The target, an FHA domain-containing protein from Chloroflexota, posed a problem of mixed chemistry. The site lay largely on loops, where aromatic and aliphatic side chains sat among arginines and acidic residues, so a binder had to cover nonpolar surface while accommodating charges of both signs. The starting design was a 64-residue minibinder with three helices. All structures and outcomes described here were computed, and none was measured experimentally.

Target sequence: MQPIEAKGQIVIQIVQQDAEDNPVLQLDSPGVEGYVIGRSDEGSSYQPDIDLTAHNAQSLGLSRRHAALVRYRGYVHVMDLGSMNGTFINGERLLPFDAYALKSGDQVSLANLLIRVLQEL

Starting binder: RNRLRYSREEIREAIRRMLAADPEAFEIMEGLIERYAAAAEEGDEHAAEMYEIAREALDEARRQ

Predicted structure:
């Protein structure tokens, strides 16, 4: 499996049950400042960089500040931000605030919401 | 067998490790910790606890 280089653009695919066409987000690859992934709440002004509220994030257990995608050593890494319900790569729970390199084909669960991160082209 | 939860100490050690790993890792962690300052003001108790742990680790690293 190939590591995902932090250059060009990436695609975040939201994996949904029974969906033939999974929603996708196309973004520039993250820098060291990163993209915070999470949800917003009604009545709060907080909004993460990648807001998954429209994809049932609250009911699936996402925290407001759940995880981040960062560039580290030239590759895309995911970091759990101390989320309530955890971040998982291929079913294995991440240690909060540790950086984990994403490889092509990895399945990332934010609580019960599944995504894939792909390098475009 | 995977753990379902991590202790405060384990979380603190992970933050310390990132802050000490190299300049890029420090920059990543410093930026993320500074972005969480508002969590304590928003009344998000869990996020506030995480910020406290992370802030203490960052302050400690800056004194070294």
């Amino acid at each position: 499996m190939q590591p995902i280089e932090a250059k060009g653009q990436i695609v975040i695919q939201i994996v949904q049950q029974d969906a033939e066409d999974n929603p996708v987000l196309q973004l520039d690859s993250p820098g060291v400042e990163g993209y915070v992934i999470g949800r917003s709440d009604e009545g709060s002004s907080y909004q993460p960089d990648i807001d998954l509220t429209a994809h049932n994030a609250q009911s699936l257990g996402l925290s407001r500040r759940h995880a981040a995608l960062v560039r580290y050593r030239g590759y895309v890494h995911v970091m759990d931000l101390g989320s309530m319900n955890g971040t998982f790569i291929n079913g294995e729970r991440l240690l909060p605030f540790d950086a984990y390199a994403l490889k092509s084909g990895d399945q990332v669960s934010l609580a019960n919401l599944l995504i894939r991160v792909l390098q475009e082209l | 067998r995977n753990r379902l939860r991590y202790s405060r100490e384990e979380i603190r050690e992970a933050i310390r490790r990132m802050l000490a790993a190299d300049p890029e890792a420090f920059e990543i962690m410093e930026g993320l910790i500074e972005r969480y300052a508002a969590a304590a003001e928003e009344g998000d108790e869990h996020a506030a606890e995480m910020y406290e742990i992370a802030r203490e680790a960052l302050d400690e690293a800056r004194r070294q």

Each mutant was compared with the baseline, meaning the best design up to that point. Mutations were always in the binder.

## Mutant 1: positions 5, 10 and 22

The binder was modified with lysine in place of Arg5, alanine in place of Glu10 and glutamate in place of Asp22, and its predicted affinity fell sharply. The first two positions had only grazed the target. Asp22, in the loop after helix 1, had hydrogen-bonded to target Tyr72 and formed a salt bridge with Arg73. The longer glutamate kept the salt bridge but lost the hydrogen bond, suggesting that reach mattered as well as charge, although the mutation was not tested alone.

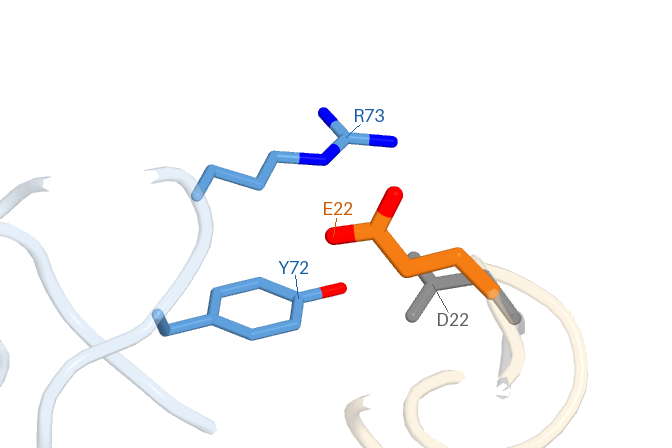
Glutamate in place of Asp22 beside target Tyr72 and Arg73, with the old side chain gray, the new one orange and target residues blue. Only one of the repeated predictions is pictured each time, with dashes for its possible hydrogen bonds; some don't hold up in repeat predictions, and the text doesn't count them.

## Mutant 2: positions 4, 22 and 25

With isoleucine in place of Leu4, methionine in place of Asp22 and glycine in place of Ala25, predicted binding was far weaker than for the baseline. The complex could not be modelled reliably, so the new contacts were unknown. Methionine could not reproduce the polar bonds of Asp22, and glycine removed a methyl group that had rested on target Tyr72 and may have loosened helix 2.

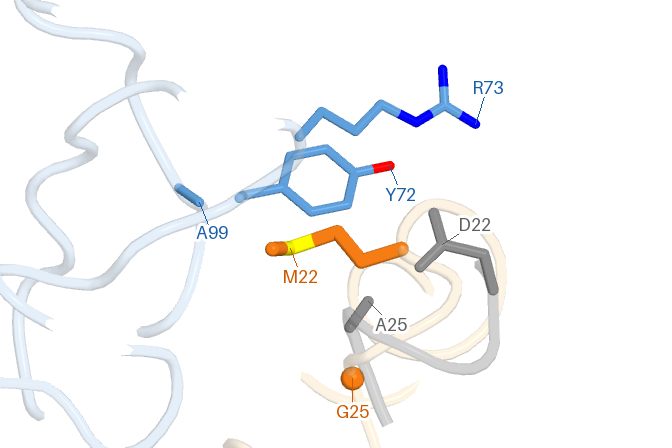
Methionine in place of Asp22 and glycine in place of Ala25, with target Tyr72, Arg73 and Ala99.

## Mutant 3: positions 32, 35 and 39

Valine in place of Leu32, phenylalanine in place of Arg35 and tryptophan in place of Ala39, all in helix 2, greatly weakened the predicted association. No dependable binding geometry emerged. Binder Leu32 had lain against target Met79 and Leu81, while Arg35 had bonded to target Asp49 and the backbone of Glu33. Reduced nonpolar contact, lost polar bonds or the bulk of tryptophan near target Arg65 could each have contributed.

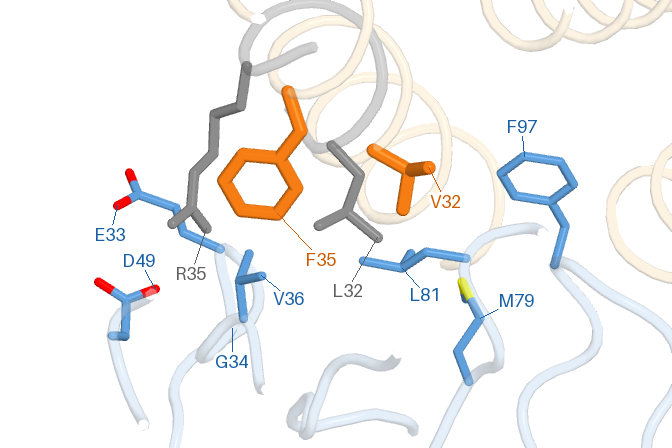
Phenylalanine in place of Arg35 and valine in place of Leu32, with target residues including Glu33, Asp49, Met79 and Leu81.

## Mutant 4: positions 1, 21 and 61

The mutant with serine in place of Arg1, lysine in place of Ala21 and histidine in place of Ala61 was predicted to engage the target more strongly than the baseline did. Positions 1 and 61 made no persistent contact before or after. At the end of helix 1, lysine lay against target Tyr72, which alanine had scarcely reached, and binder Asp44 gained a salt bridge with target Arg65. The gain could not be assigned to one mutation, and all three entered the new baseline.

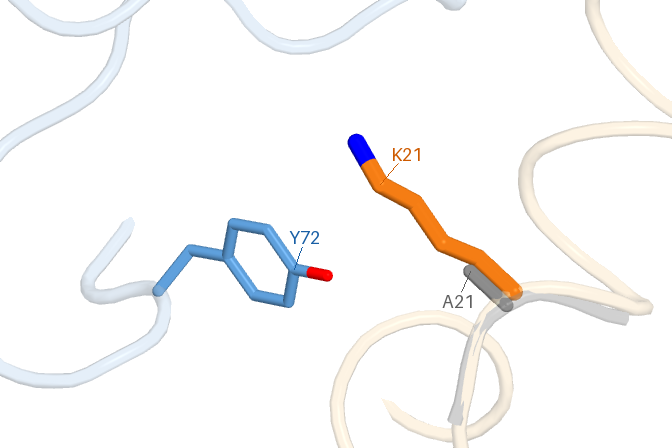
Lysine in place of Ala21, with target Tyr72.

## Mutant 5: position 24

Glutamine in place of Glu24 destabilized the modelled complex. Early in helix 2, the glutamate had formed a salt bridge with target Arg71, hydrogen-bonded to the backbone of Arg73 and touched Val32 and Tyr72. Glutamine preserved the hydrogen bond and the Tyr72 contact but lost the others. Because the two side chains are similar in size, the missing charge was the likely cause.

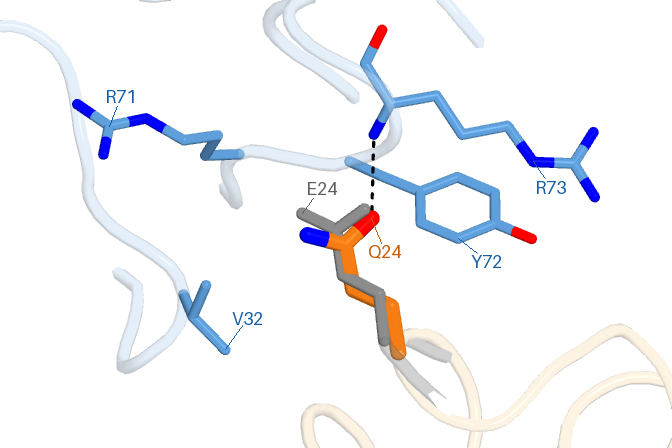
Glutamine in place of Glu24, with target Val32, Arg71, Tyr72 and Arg73.

## Mutant 6: position 3

With tyrosine in place of Arg3, the binder's predicted affinity held steady. The arginine, in the N-terminal loop, had rested on target Phe88, whereas tyrosine only brushed target Arg93. The Phe88 contact therefore appeared dispensable, and the baseline was retained.

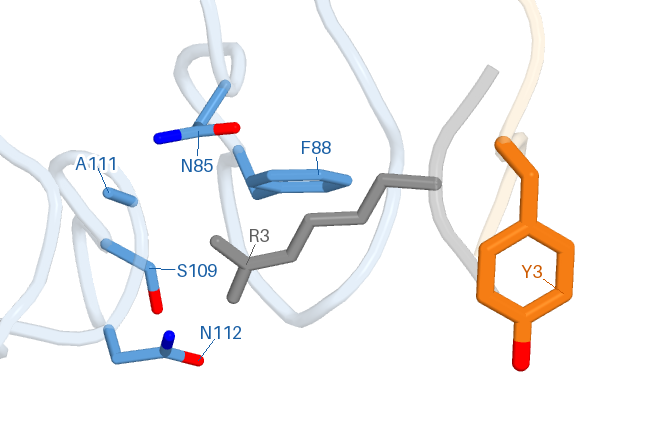
Tyrosine in place of Arg3, with target Phe88 and its neighbors.

## Mutant 7: positions 17, 27 and 44

For isoleucine in place of Arg17, glutamine in place of Glu27 and serine in place of Asp44, computed binding was much weaker than for the baseline. Position 17 gave up only marginal contacts, and position 27 still touched target Val32. Asp44, in the loop between helices 2 and 3, had formed salt bridges with target Arg64 and Arg65, which the neutral serine could not maintain. This was the most plausible cause, though it was not isolated.

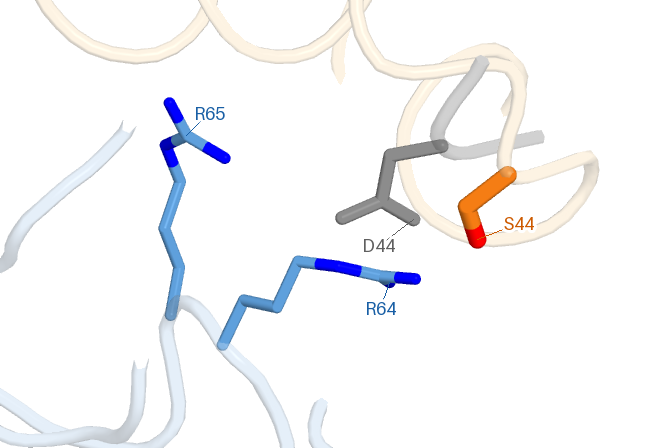
Serine in place of Asp44, with target Arg64 and Arg65.

## Mutant 8: position 42

Relative to the baseline, aspartate in place of Glu42 did not appreciably alter the predicted association. At the end of helix 2, either acid touched target Tyr46 and paired with Arg65, whose flexible side chain presumably accommodated both lengths. Glu42 was kept.

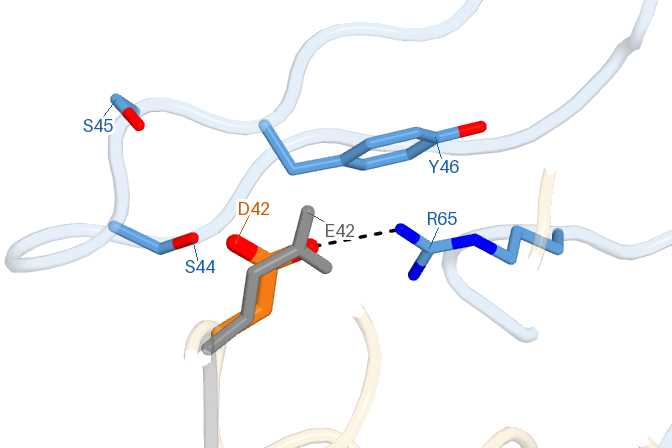
Aspartate in place of Glu42, with target Tyr46, Arg65 and nearby serines.

## Mutant 9: position 4

The mutant with methionine in place of Leu4 was expected to bind about as strongly as the baseline. A main-chain hydrogen bond between this loop position and target Arg93 gave way to a glancing contact, apparently at little cost. The mutation was not adopted.

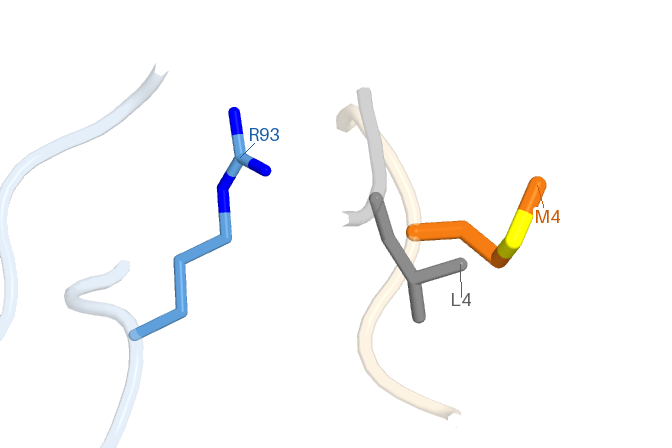
Methionine in place of Leu4, with target Arg93.

## Mutant 10: position 24

Arginine in place of Glu24 severely destabilized the predicted complex. The salt bridge with target Arg71 and the hydrogen bond to the Arg73 backbone disappeared, and a positive charge now sat close to Arg73. Binder Lys21 and Ala25 also lost contact with target Tyr72. Repulsion added to lost attraction would explain why arginine fared worse than glutamine.

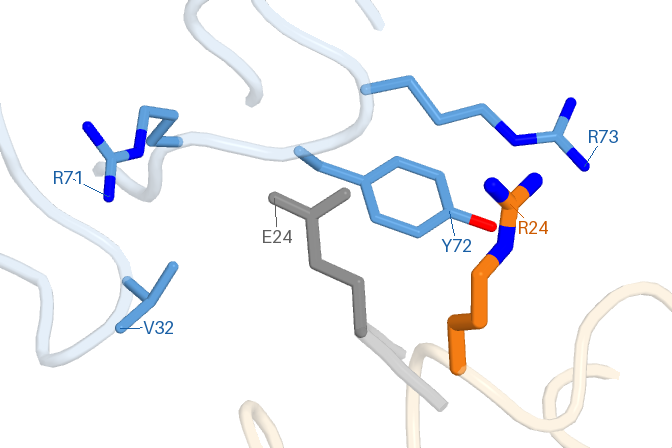
Arginine in place of Glu24, with target Val32, Arg71, Tyr72 and Arg73.

## Mutant 11: positions 14, 18 and 36

The binder received phenylalanine in place of Ala14, isoleucine in place of Met18 and glutamate in place of Tyr36, and its computed affinity dropped steeply. Its placement on the target became too uncertain to interpret. In helix 1, Ala14 had lain near target Pro96 and Phe97, and Met18 against Met79 and Ala99. Binder Tyr36 had touched target Arg65 and Phe97 and hydrogen-bonded to the Leu81 backbone. Crowding, β-branching or a charge beside nonpolar surface might have been responsible.

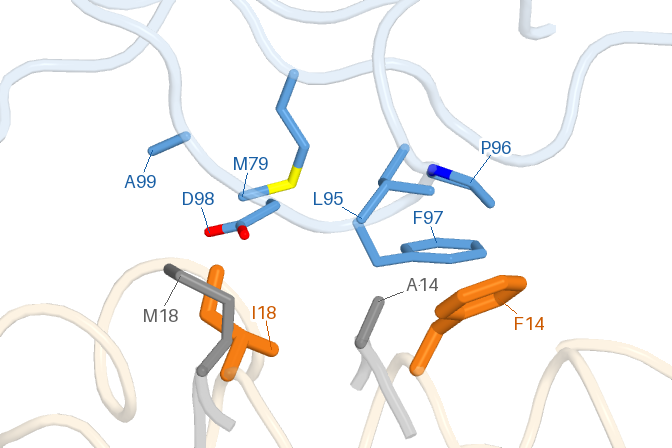
Isoleucine in place of Met18 and phenylalanine in place of Ala14, with target Met79 and the stretch from Leu95 to Ala99.

## Mutant 12: position 46

With aspartate in place of His46, predicted binding was stronger than for the baseline. The histidine, in helix 3, had hydrogen-bonded to the backbone of target Gly82 and touched Met84. Aspartate exchanged these contacts for a salt bridge with target Arg64, already a partner of binder Asp44. Elsewhere, binder Lys21 paired with target Asp98, and some nonpolar contacts were lost. Better charge complementarity probably outweighed the losses, and this mutant became the baseline.

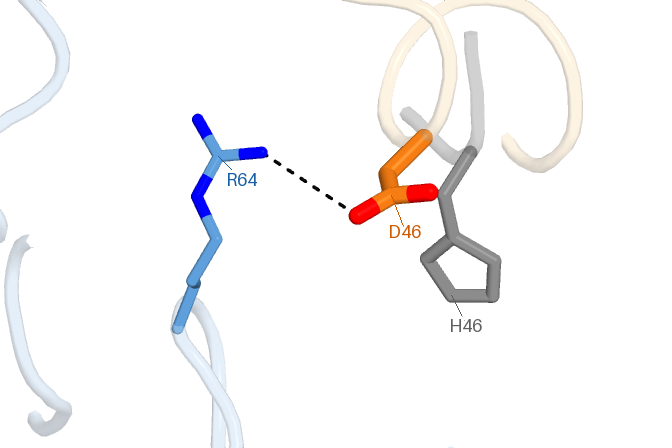
Aspartate in place of His46 beside target Arg64, with the old binder superposed on the new pose.

## Mutant 13: positions 4, 11 and 14

Tyrosine in place of Leu4, leucine in place of Ile11 and serine in place of Ala14 left the predicted association much as it was. Position 4 traded target Arg93 for Met84. In helix 1, Leu11 still covered target Pro96 and Phe97, and Ser14 still met Pro96, so similarly sized side chains seemed to serve equally well. None was carried forward.

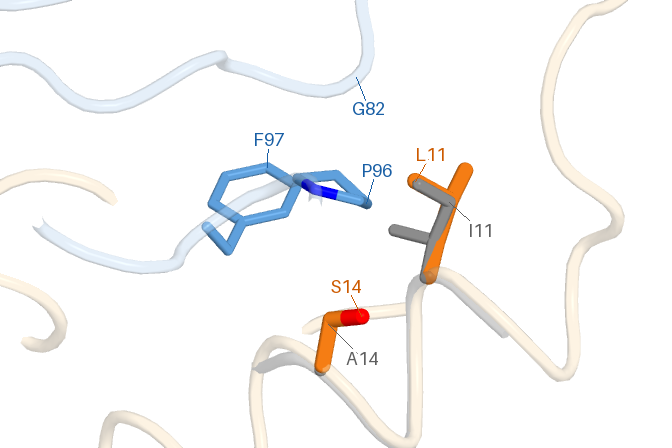
Leucine in place of Ile11 and serine in place of Ala14, with target Gly82, Pro96 and Phe97.

## Mutant 14: position 5

The mutant with lysine in place of Arg5 engaged the target about as strongly as the baseline in the prediction. Both long, basic side chains lay against target Met84, and Arg5 was retained. This made the same mutation an unlikely cause of the loss in mutant 1.

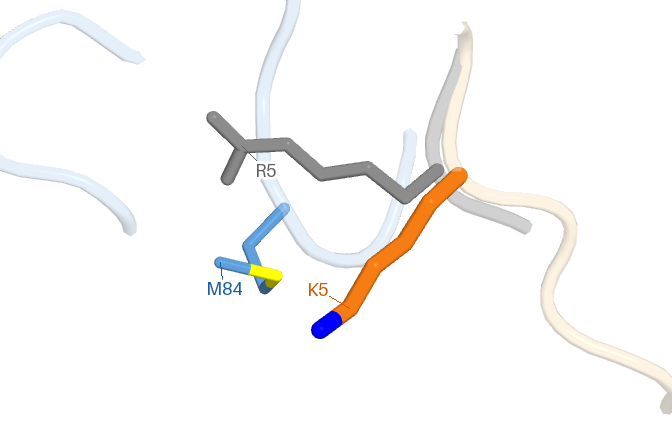
Lysine in place of Arg5, with target Met84.

## Mutant 15: position 21

Leucine in place of Lys21 left the computed stability of the complex essentially unchanged. The salt bridge with target Asp98 was lost, and leucine only skimmed Tyr72. That ion pair apparently contributed little, perhaps because it was exposed to solvent. Lys21 remained in the baseline.

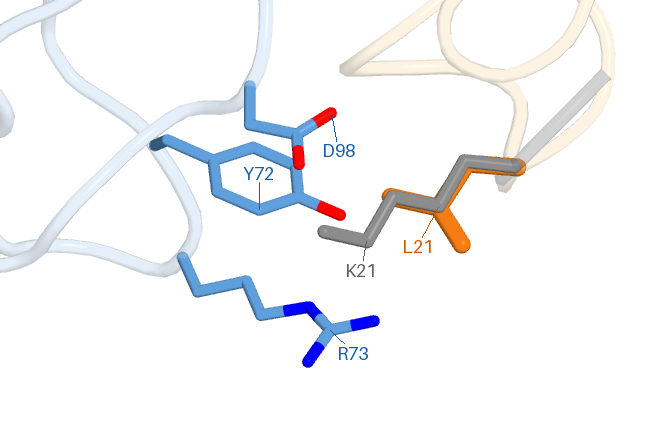
Leucine in place of Lys21, with target Tyr72, Arg73 and Asp98.

## Mutant 16: position 24

With leucine in place of Glu24, predicted affinity fell markedly. Leucine touched target Tyr72 and Arg73 but could not hydrogen-bond to the Arg73 backbone. This baseline showed no salt bridge from Glu24 to target Arg71, although the acid presumably still benefited from the nearby positive charge. Glutamine, which kept the hydrogen bond, had cost less than leucine or arginine, suggesting that both bond and charge mattered.

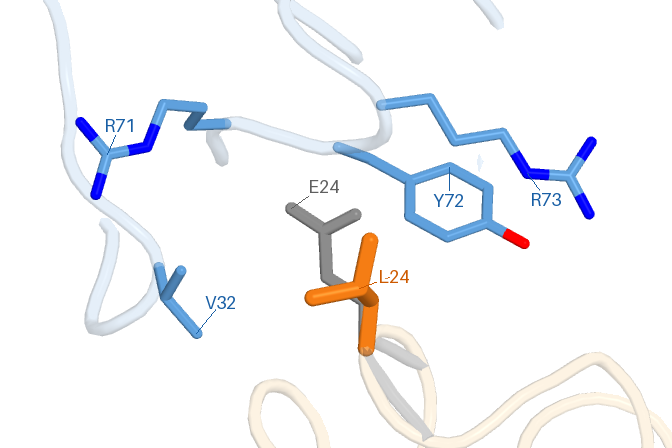
Leucine in place of Glu24, with target Val32, Arg71, Tyr72 and Arg73.

## Mutant 17: positions 11, 14 and 18

For leucine in place of Ile11, serine in place of Ala14 and leucine in place of Met18, modelled binding strength seemed level with the baseline. Positions 11 and 14 kept their contacts, as in mutant 13. Leu18 still touched target Met79 and also reached Phe97, without evident benefit. This face of helix 1 appeared to tolerate conservative exchanges, and the baseline stood.

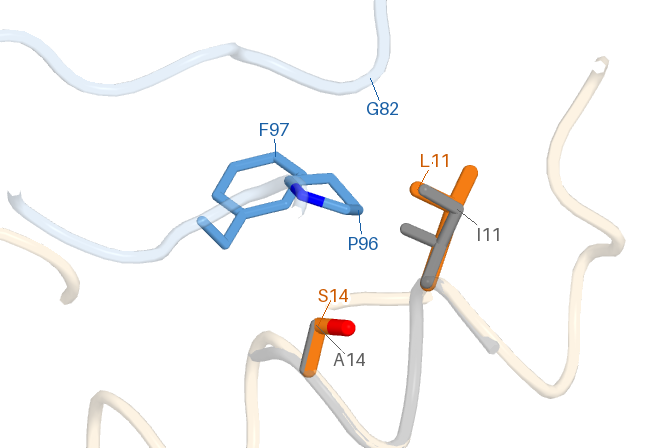
Leucine in place of Ile11 and serine in place of Ala14, with target Gly82, Pro96 and Phe97.

## Mutant 18: position 4

Relative to the baseline, glutamate in place of Leu4 made little difference to the predicted association. The main-chain hydrogen bond to target Arg93 persisted, the nonpolar contact with it was lost, and no salt bridge formed. As with methionine and tyrosine, side-chain identity seemed unimportant here, and Leu4 was kept.

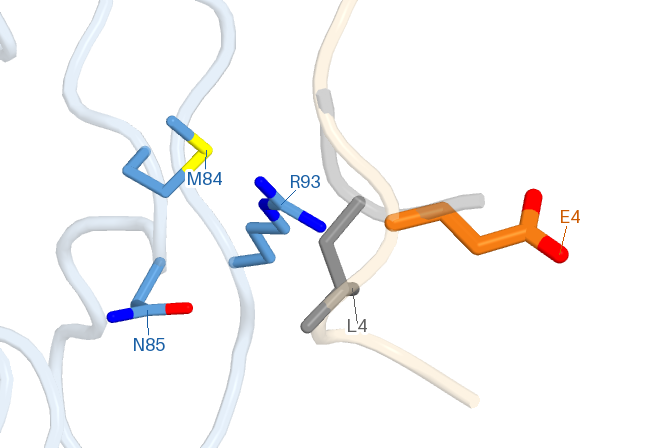
Glutamate in place of Leu4, with target Met84, Asn85 and Arg93.

## The resulting design

Mutant 12 was the best design overall, carrying Ser1, Lys21, Asp46 and His61. It was predicted to bind far more strongly than the starting design, and its interface was modelled with confidence.

Final binder: SNRLRYSREEIREAIRRMLAKDPEAFEIMEGLIERYAAAAEEGDEDAAEMYEIAREALDEHRRQ

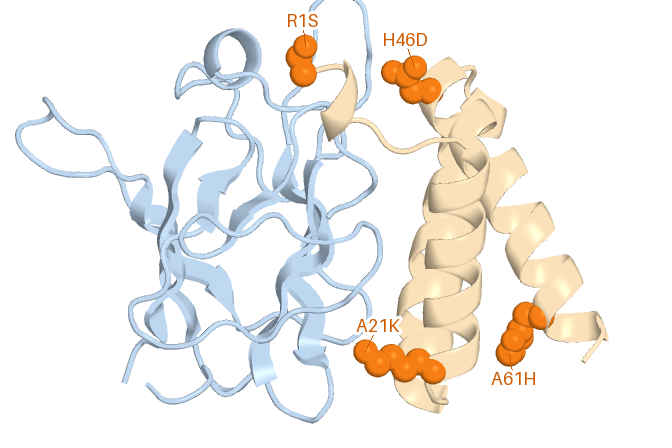
The final complex, with the target pale blue, the binder pale orange and side chains that differ from the start as orange spheres.

## What the predictions favored

The predictions favored acidic side chains opposite two basic regions of the target. Near target Arg71, Tyr72 and Arg73, binder Glu24 outperformed every replacement, and the short Asp22 also appeared important. Opposite target Arg64 and Arg65, aspartate was preferred to histidine at binder position 46, Asp44 probably contributed, and either acid served at position 42. Binder Arg35 supplied a complementary charge for target Asp49.

Nonpolar contacts completed the modelled interface. Binder Ile11, Ile15, Met29 and Met50 gathered around target Phe97, Met18 met Met79, and binder Ile28 lay against target Val32, Val70 and Tyr72, though most of these were never varied. Medium-sized hydrophobic residues suited binder positions 11 and 18, and small residues suited position 14. Positions 3, 4, 5 and 21 accepted the single substitutions tried.

The clearest feature to avoid was a neutral or positive residue at binder position 24. On weaker evidence from combined mutations, the predictions also disfavored altering Asp22, neutralizing Asp44, replacing Arg35 or Tyr36, and introducing large aromatic residues at positions 14 or 39.